User: A lone tyrosine sits among the arginines of this binding site, on a conserved domain protein from Streptococcus. How does my 92-residue minibinder meet that surface?

Target: MRLFLLLLGITAIKWLSNKKIKLWKSLYYTNKIRRFAYTTSEKPLNIGQEKIPYSVADKRLANRSLLSLTVECEEDKIITSIKLPANHKAMKMVKELLPDIKNHLTELDPAYSFNDFTLESYRVYQAIGTRTK

Starting design: SEELARLQRELAALFARALALFREIEALQERRAGMGEGEEEGPEANASPEEPMEADQRFTKRFFRELNPVLARYRAKSKRFAEVWAEEEAAA

Computed backbone of the complex, before any changes:
């Protein structure tokens, strides 16, 4: 019985350490991808081509949606999720950012190849990265 | 032995503290995952998104500052538990 408790202790520290590493990575990527998305959403759009009108309210809803960006690092995959706004104009603003967000995820972790964001449930889009090696 | 029992109690307390810390950060992540639900209502709707991102970064830094010593102590006490156990087995 004491040997069993010793083995549980060893298993517990390995489990806690692995959980810490995955969580650190998840939180780090989440922060990086949110800041990238927000910075990209603040860029003036196509000054030399066309002007895209949007309201302050639409932009606020889009920005609030960008705060729902979450990166979860699992053993062999990385799942990035976002919930899009119900407002049509805000939803369109966020949808237009999704390809840039996906490409940036590949820059953050080149060992993973990400698919395009796809609808997984009501207004929830996911891009899943799988290890290329 | 009395030392093994004490070390076991200390390990259990450290494990519980680590789990409590993980639950706190998981609650933050869940709150953020729900941010796409709201309509433009209340004073929070007017806030810049940079402020929540900065607050989350500060919370994350505090989380690891609190977690790392807990895990280091757990590792050290787990090693000590194994050493005391081995000494008692060798003496038997």
């Amino acid at each position: 019985m004491r040997l069993f408790l010793l083995l549980l202790g060893i298993t517990a520290i390995k489990w806690l350490s692995n959980k810490k590493i995955k969580l650190w990575k998840s939180l780090y990527y989440t922060n990086k991808i949110r800041r990238f998305a927000y910075t990209t959403s603040e860029k003036p759009l196509n000054i030399g081509q066309e002007k895209i009108p949007y309201s302050v309210a639409d932009k606020r809803l889009a920005n609030r949606s960008l705060l729902s960006l979450t990166v979860e690092c699992e053993e062999d995959k990385i799942i990035t999720s976002i919930k899009l706004p119900a407002n049509h104009k805000a939803m369109k603003m966020v949808k237009e950012l999704l390809p840039d967000i996906k490409n940036h995820l590949t820059e953050l972790d080149p060992a993973y190849s990400f698919n395009d964001f796809t609808l997984e449930s009501y207004r929830v889009y996911q891009a899943i990265g799988t290890r290329t090696k | 032995s009395e030392e093994l029992a004490r070390l076991q109690r200390e390990l259990a307390a450290l494990f519980a503290r680590a789990l409590a810390l993980f639950r706190e950060i998981e609650a933050l992540q869940e709150r953020r995952a729900g941010m796409g639900e709201g309509e433009e209502e209340g004073p929070e709707a007017n806030a810049s998104p940079e402020e929540p991102m900065e607050a989350d970064q500060r919370f994350t830094k505090r989380f690891f500052r609190e977690l790392n010593p807990v895990l280091a102590r757990y590792r050290a006490k787990s090693k000590r538990f194994a050493e005391v156990w081995a000494e008692e087995e060798a003496a038997a």

Reply: The structures are predictions, and each outcome is computed from the modelled interface rather than measured. The binder's two helices lay hydrophobic side chains along a largely helical stretch of the target, with Pro49 and Met53 against that tyrosine, target Tyr38. The loop between the helices faces a basic patch formed by target Arg60, Arg64, Lys83 and Arg123.

User: What does R75M do, in the second helix?

Reply: It ranks worse than the starting design. Binder Arg75 rests on target Ile13 and hydrogen-bonds to Ser17. Methionine keeps the packing but loses the bond, which may account for the drop, although the binder's first helix also loses contact with target Trp15. The starting sequence remains the working design.

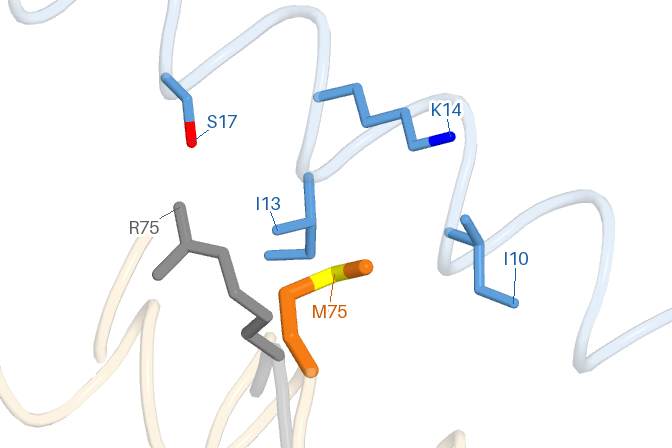
R75M beside target Ile13 and Ser17, with the old side chain gray, the new one orange and target residues blue. Dashes in these pictures mark polar contacts in a single prediction; some don't hold up in repeat predictions, and the text doesn't count them.

User: And R32K, in the first helix?

Reply: The predicted effect is negative, so Arg32 stays. Arginine and lysine both lie against target Arg34, and both put a positive charge close to it. With so little changed, the contacts do not explain the result.

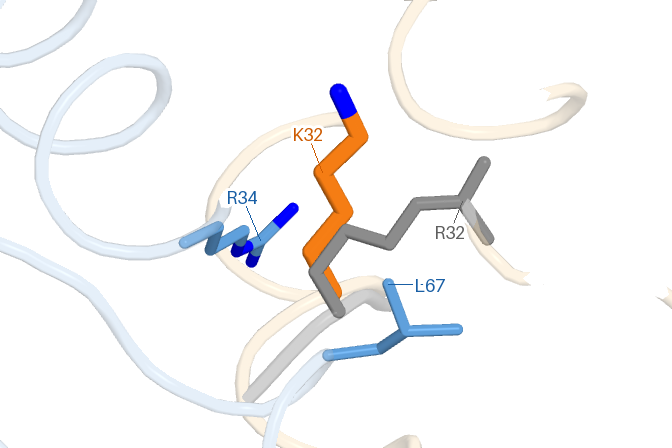
R32K with target Arg34 and Leu67.

User: How does A82I fare, late in the second helix?

Reply: It underperforms in silico and is dropped. Isoleucine packs against target Leu6, which alanine only grazes. Elsewhere, however, binder Phe15 and Leu19 shift away from target Trp15, and binder Pro52 leaves target Leu67. Those losses may outweigh the new contacts.

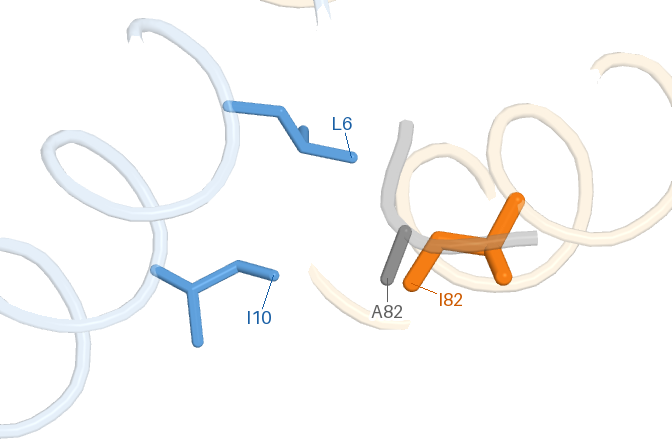
A82I near target Leu6 and Ile10.

User: What about N46E, in the loop?

Reply: This mutation is predicted to strengthen binding. Asn46 hydrogen-bonds to target Arg60, whereas glutamate forms a salt bridge with target Arg64. A negative charge plausibly suits this arginine-rich patch better than a neutral amide does. N46E enters the working design.

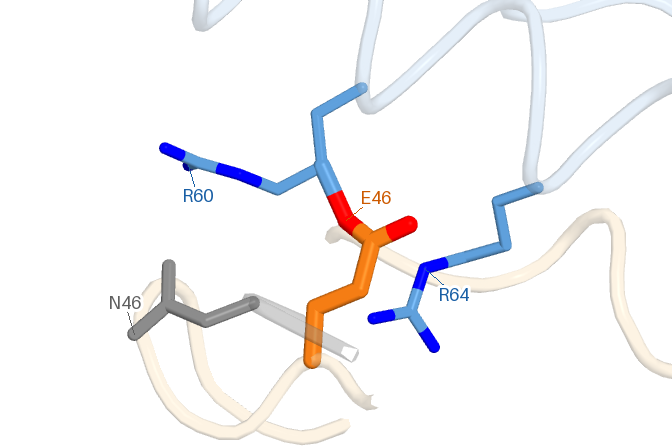
N46E with target Arg60 and Arg64.

User: What happens with S78L, in the second helix?

Reply: It ranks about the same as the working design and is not kept. Serine only brushes target Gly9 and Ile13, while leucine settles against Leu6, Gly9 and Ile10. Nearby, binder Tyr74 trades target Ala12 for Gly9. The extra hydrophobic contact looks suitable but brings no clear predicted gain.

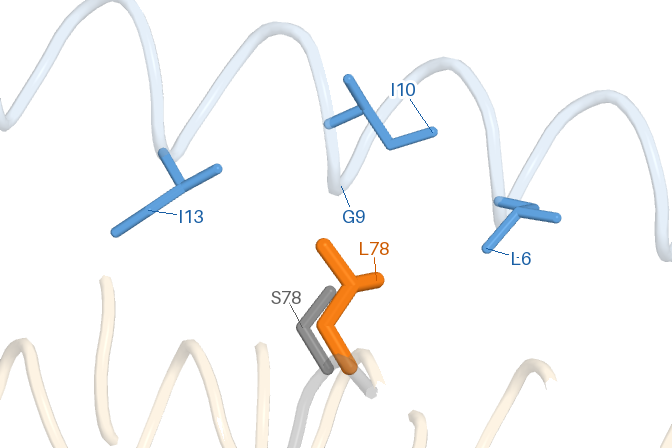
S78L among target Leu6, Gly9, Ile10 and Ile13.

User: And G36Y, in the loop?

Reply: That variant ranks worse, so Gly36 stays. Neither residue makes more than glancing contact, but with tyrosine, binder Glu37 loses its salt bridge to target Lys83 and binder Met35 comes off target Leu67. Glycine allows backbone angles that other residues disfavor, and it may be what lets these neighbors reach their partners.

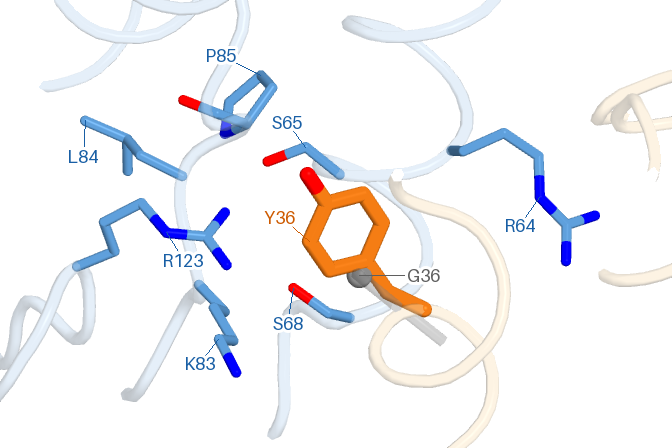
G36Y near target Arg64, Ser68, Lys83 and Arg123.

User: What if D56I, F59A and E88R, all in the second helix, come together?

Reply: The variant ranks far worse and is discarded. The prediction cannot place it reliably on the target, so only the old contacts offer clues. Binder Asp56 and Glu88 form salt bridges with target Arg34 and Arg2 respectively, while Phe59 has no consistent partner there. Removing one negative charge and reversing another probably hurts against so basic a target, and losing the phenylalanine could affect the binder's own fold. No single mutation can be blamed.

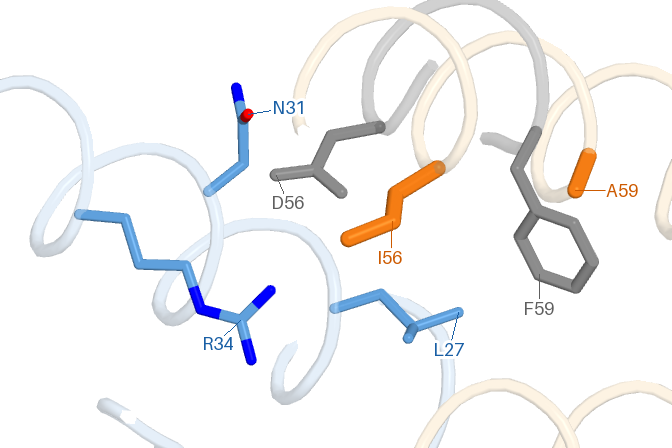
D56I and F59A with target Leu27, Asn31 and Arg34.

User: How about R32H, D56S and Y74I, spread over both helices?

Reply: The predicted effect is strongly negative, and none is kept. His32 hydrogen-bonds to target Arg34 but lacks the contacts that Arg32 makes with target Thr30 and Asn31 in the working design. Ser56 gives up the salt bridge to target Arg34. Ile74 scarcely reaches the surface where Tyr74 covers target Ala12, Ile13 and Leu16. Any of these losses could contribute.

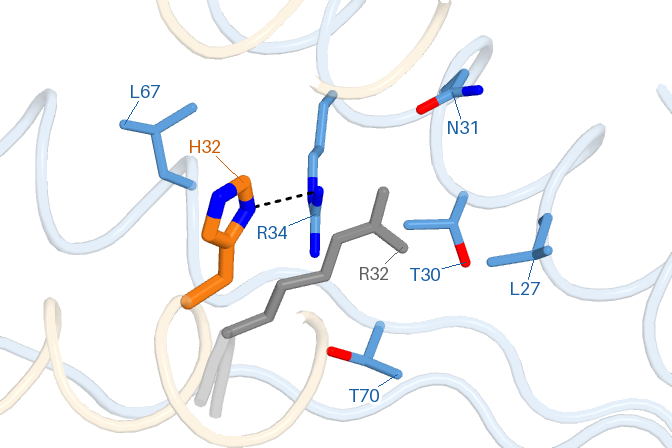
R32H, from the combined variant, near target Thr30, Asn31 and Arg34.

User: What does P49A do, near the start of the second helix?

Reply: It is predicted to weaken binding greatly, so Pro49 stays. Proline sits against target Tyr38 and Asn63, and alanine against Tyr38 and Leu67. That modest exchange hardly explains so large a drop. Proline restricts the backbone and often suits the first turn of a helix, so it may hold this junction in shape.

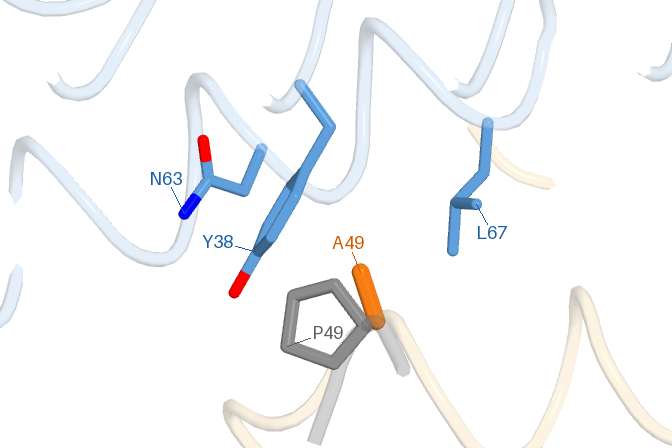
P49A with target Tyr38, Asn63 and Leu67.

User: And R32H by itself?

Reply: It ranks worse and is set aside. Histidine again replaces the close pairing of positive charges with a hydrogen bond to target Arg34, while losing Thr30 and Asn31. Since lysine also underperforms, arginine's reach and broad guanidinium group may matter more than the repulsion. The drop is smaller than in the combined variant, suggesting that D56S, Y74I or both add to the cost there.

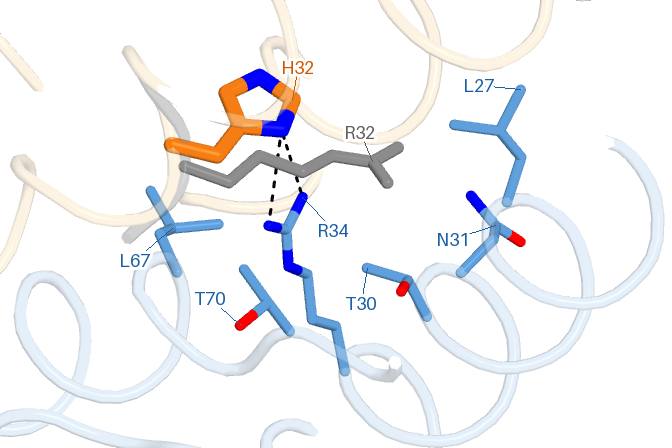
R32H alone, near target Thr30, Asn31 and Arg34.

User: Back in the loop, what about E46W?

Reply: This variant underperforms in silico. Tryptophan lies against target Ala57 and Arg60, but the salt bridge to Arg64 is gone. Glutamate ranks above both asparagine and tryptophan here, which suggests that charge is worth more than bulk. Glu46 stays.

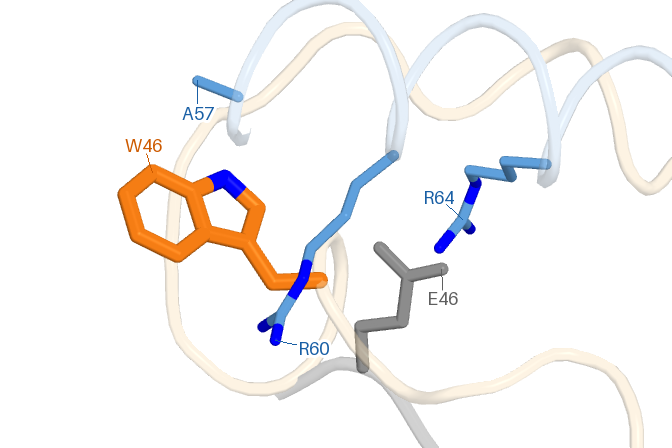
E46W with target Ala57, Arg60 and Arg64.

User: How does A82F compare?

Reply: The predicted effect is neutral, and Ala82 remains. The ring makes fuller contact with target Leu6, while binder Phe15 loses target Ala12. The position evidently has room for a large side chain, yet neither phenylalanine nor isoleucine improves on alanine.

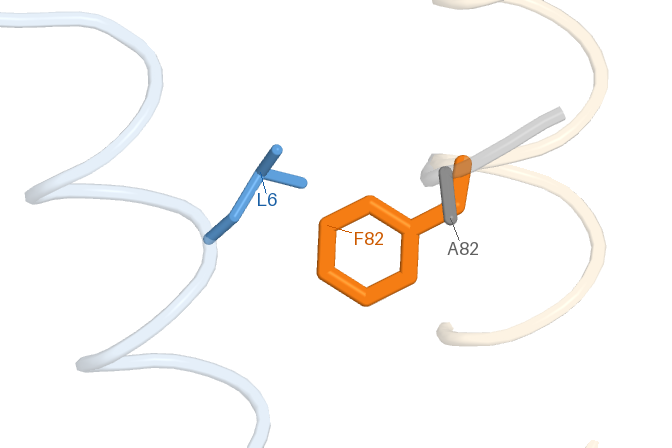
A82F beside target Leu6.

User: What comes of M35Y, in the loop?

Reply: It is predicted to weaken binding, so Met35 is retained. Methionine nestles against target Leu67 and Ser68. Tyrosine keeps Leu67 and adds a backbone hydrogen bond to target Arg64, but loses Ser68. A flexible chain may follow this surface better than a rigid ring.

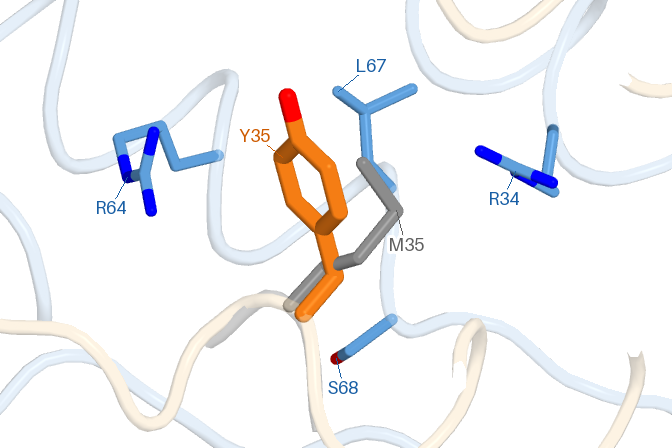
M35Y near target Arg64, Leu67 and Ser68.

User: And M53S, in the second helix?

Reply: It ranks far worse and is not carried forward. Met53 spans target Arg34, Arg35 and Tyr38, where it can cover the ring and the nonpolar stems of the arginines. The serine variant has no dependable predicted placement, so its contacts are unknown. A short polar side chain probably leaves that space unfilled.

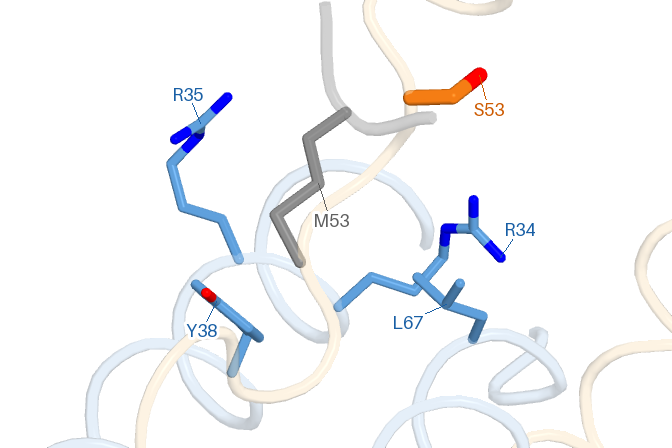
M53S laid onto the working design's pose, with target Arg34, Arg35 and Tyr38.

User: What if A47L in the loop joins S78L and W85L in the second helix?

Reply: Together they outperform the working design in silico, and all three are carried forward. Leu47, like the alanine it replaces, has no lasting target contact. Leu78 again turns serine's light touch into packing against target Leu6, Gly9 and Ile10. Leu85 keeps tryptophan's contact with target Arg2 but gives up Leu3 and Leu6, while binder Ala82 closes on Leu6 and binder Leu71 on target Ile13. The helix may simply seat better. S78L alone is neutral, so the gain seems to need at least one of the other mutations, but neither is isolated.

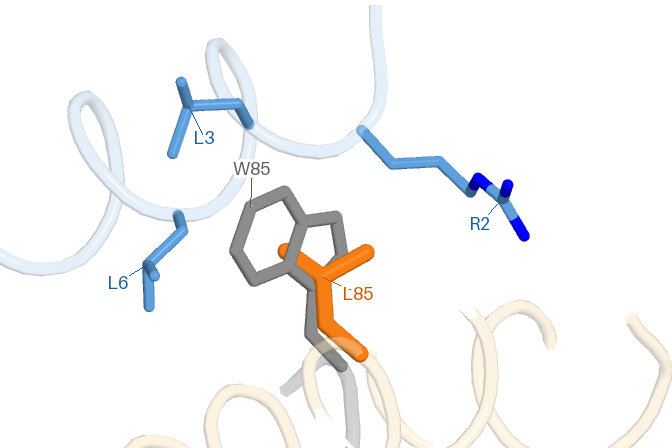
W85L with target Arg2, Leu3 and Leu6.

User: What does P52I do, early in the second helix?

Reply: Its predicted effect is positive, and it joins the working design. Both residues lean on target Leu67, so the visible changes lie elsewhere: binder Glu44 and Leu47 gain backbone hydrogen bonds to target Arg64, and binder Glu50 leaves target Tyr38. Replacing this proline may let the adjoining loop settle while isoleucine preserves the hydrophobic contact.

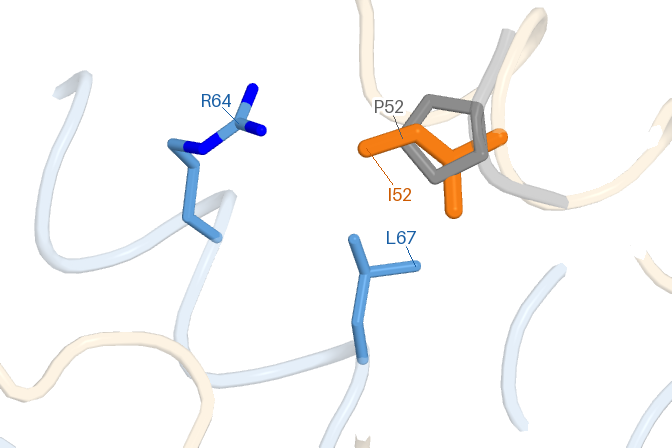
P52I with target Arg64 and Leu67.

User: And L4F, early in the first helix?

Reply: Predicted binding is about unchanged, so Leu4 stays. Either side chain rests against target Arg2. Binder Phe81 also reaches that arginine in the variant, with no evident benefit.

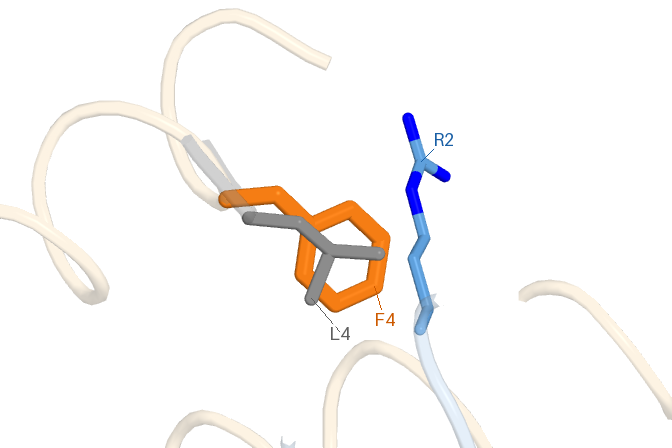
L4F beside target Arg2.

User: Which design ranks best overall?

Reply: The one carrying N46E, A47L, P52I, S78L and W85L. It ranks far better than the start, and its interface is predicted with confidence.

Final design: SEELARLQRELAALFARALALFREIEALQERRAGMGEGEEEGPEAELSPEEIMEADQRFTKRFFRELNPVLARYRAKLKRFAEVLAEEEAAA

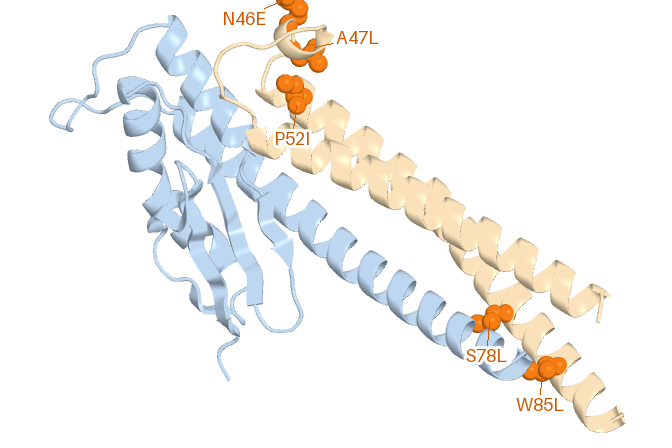
The final complex, with the target pale blue, the binder pale orange and side chains that differ from the start as orange spheres.

User: So what does this target want from a binder?

Reply: The predictions favor hydrophobic coverage of its helical surface, with acidic residues facing its basic side chains. Binder Phe15, Phe22, Phe64, Leu71, Tyr74 and Leu78 line the stretch from target Leu6 to Leu27, though most are never varied. Single mutations point most strongly to Met53 and Pro49 beside target Tyr38, apparently for a long nonpolar side chain and a rigid backbone respectively.

They also favor glutamate at binder position 46, isoleucine at 52, glycine at 36, methionine at 35, and arginine at 32 and 75. Support for the acids at 56 and 88, and for the leucines at 47, 78 and 85, comes only from combined mutations.

The predictions argue against giving up salt bridges, shrinking the side chain at 53 to serine, or putting large aromatic rings at loop positions 35, 36 and 46. Bulk added alone at 4, 78 or 82 brings no predicted gain, so more contact is not by itself a reason to keep a mutation.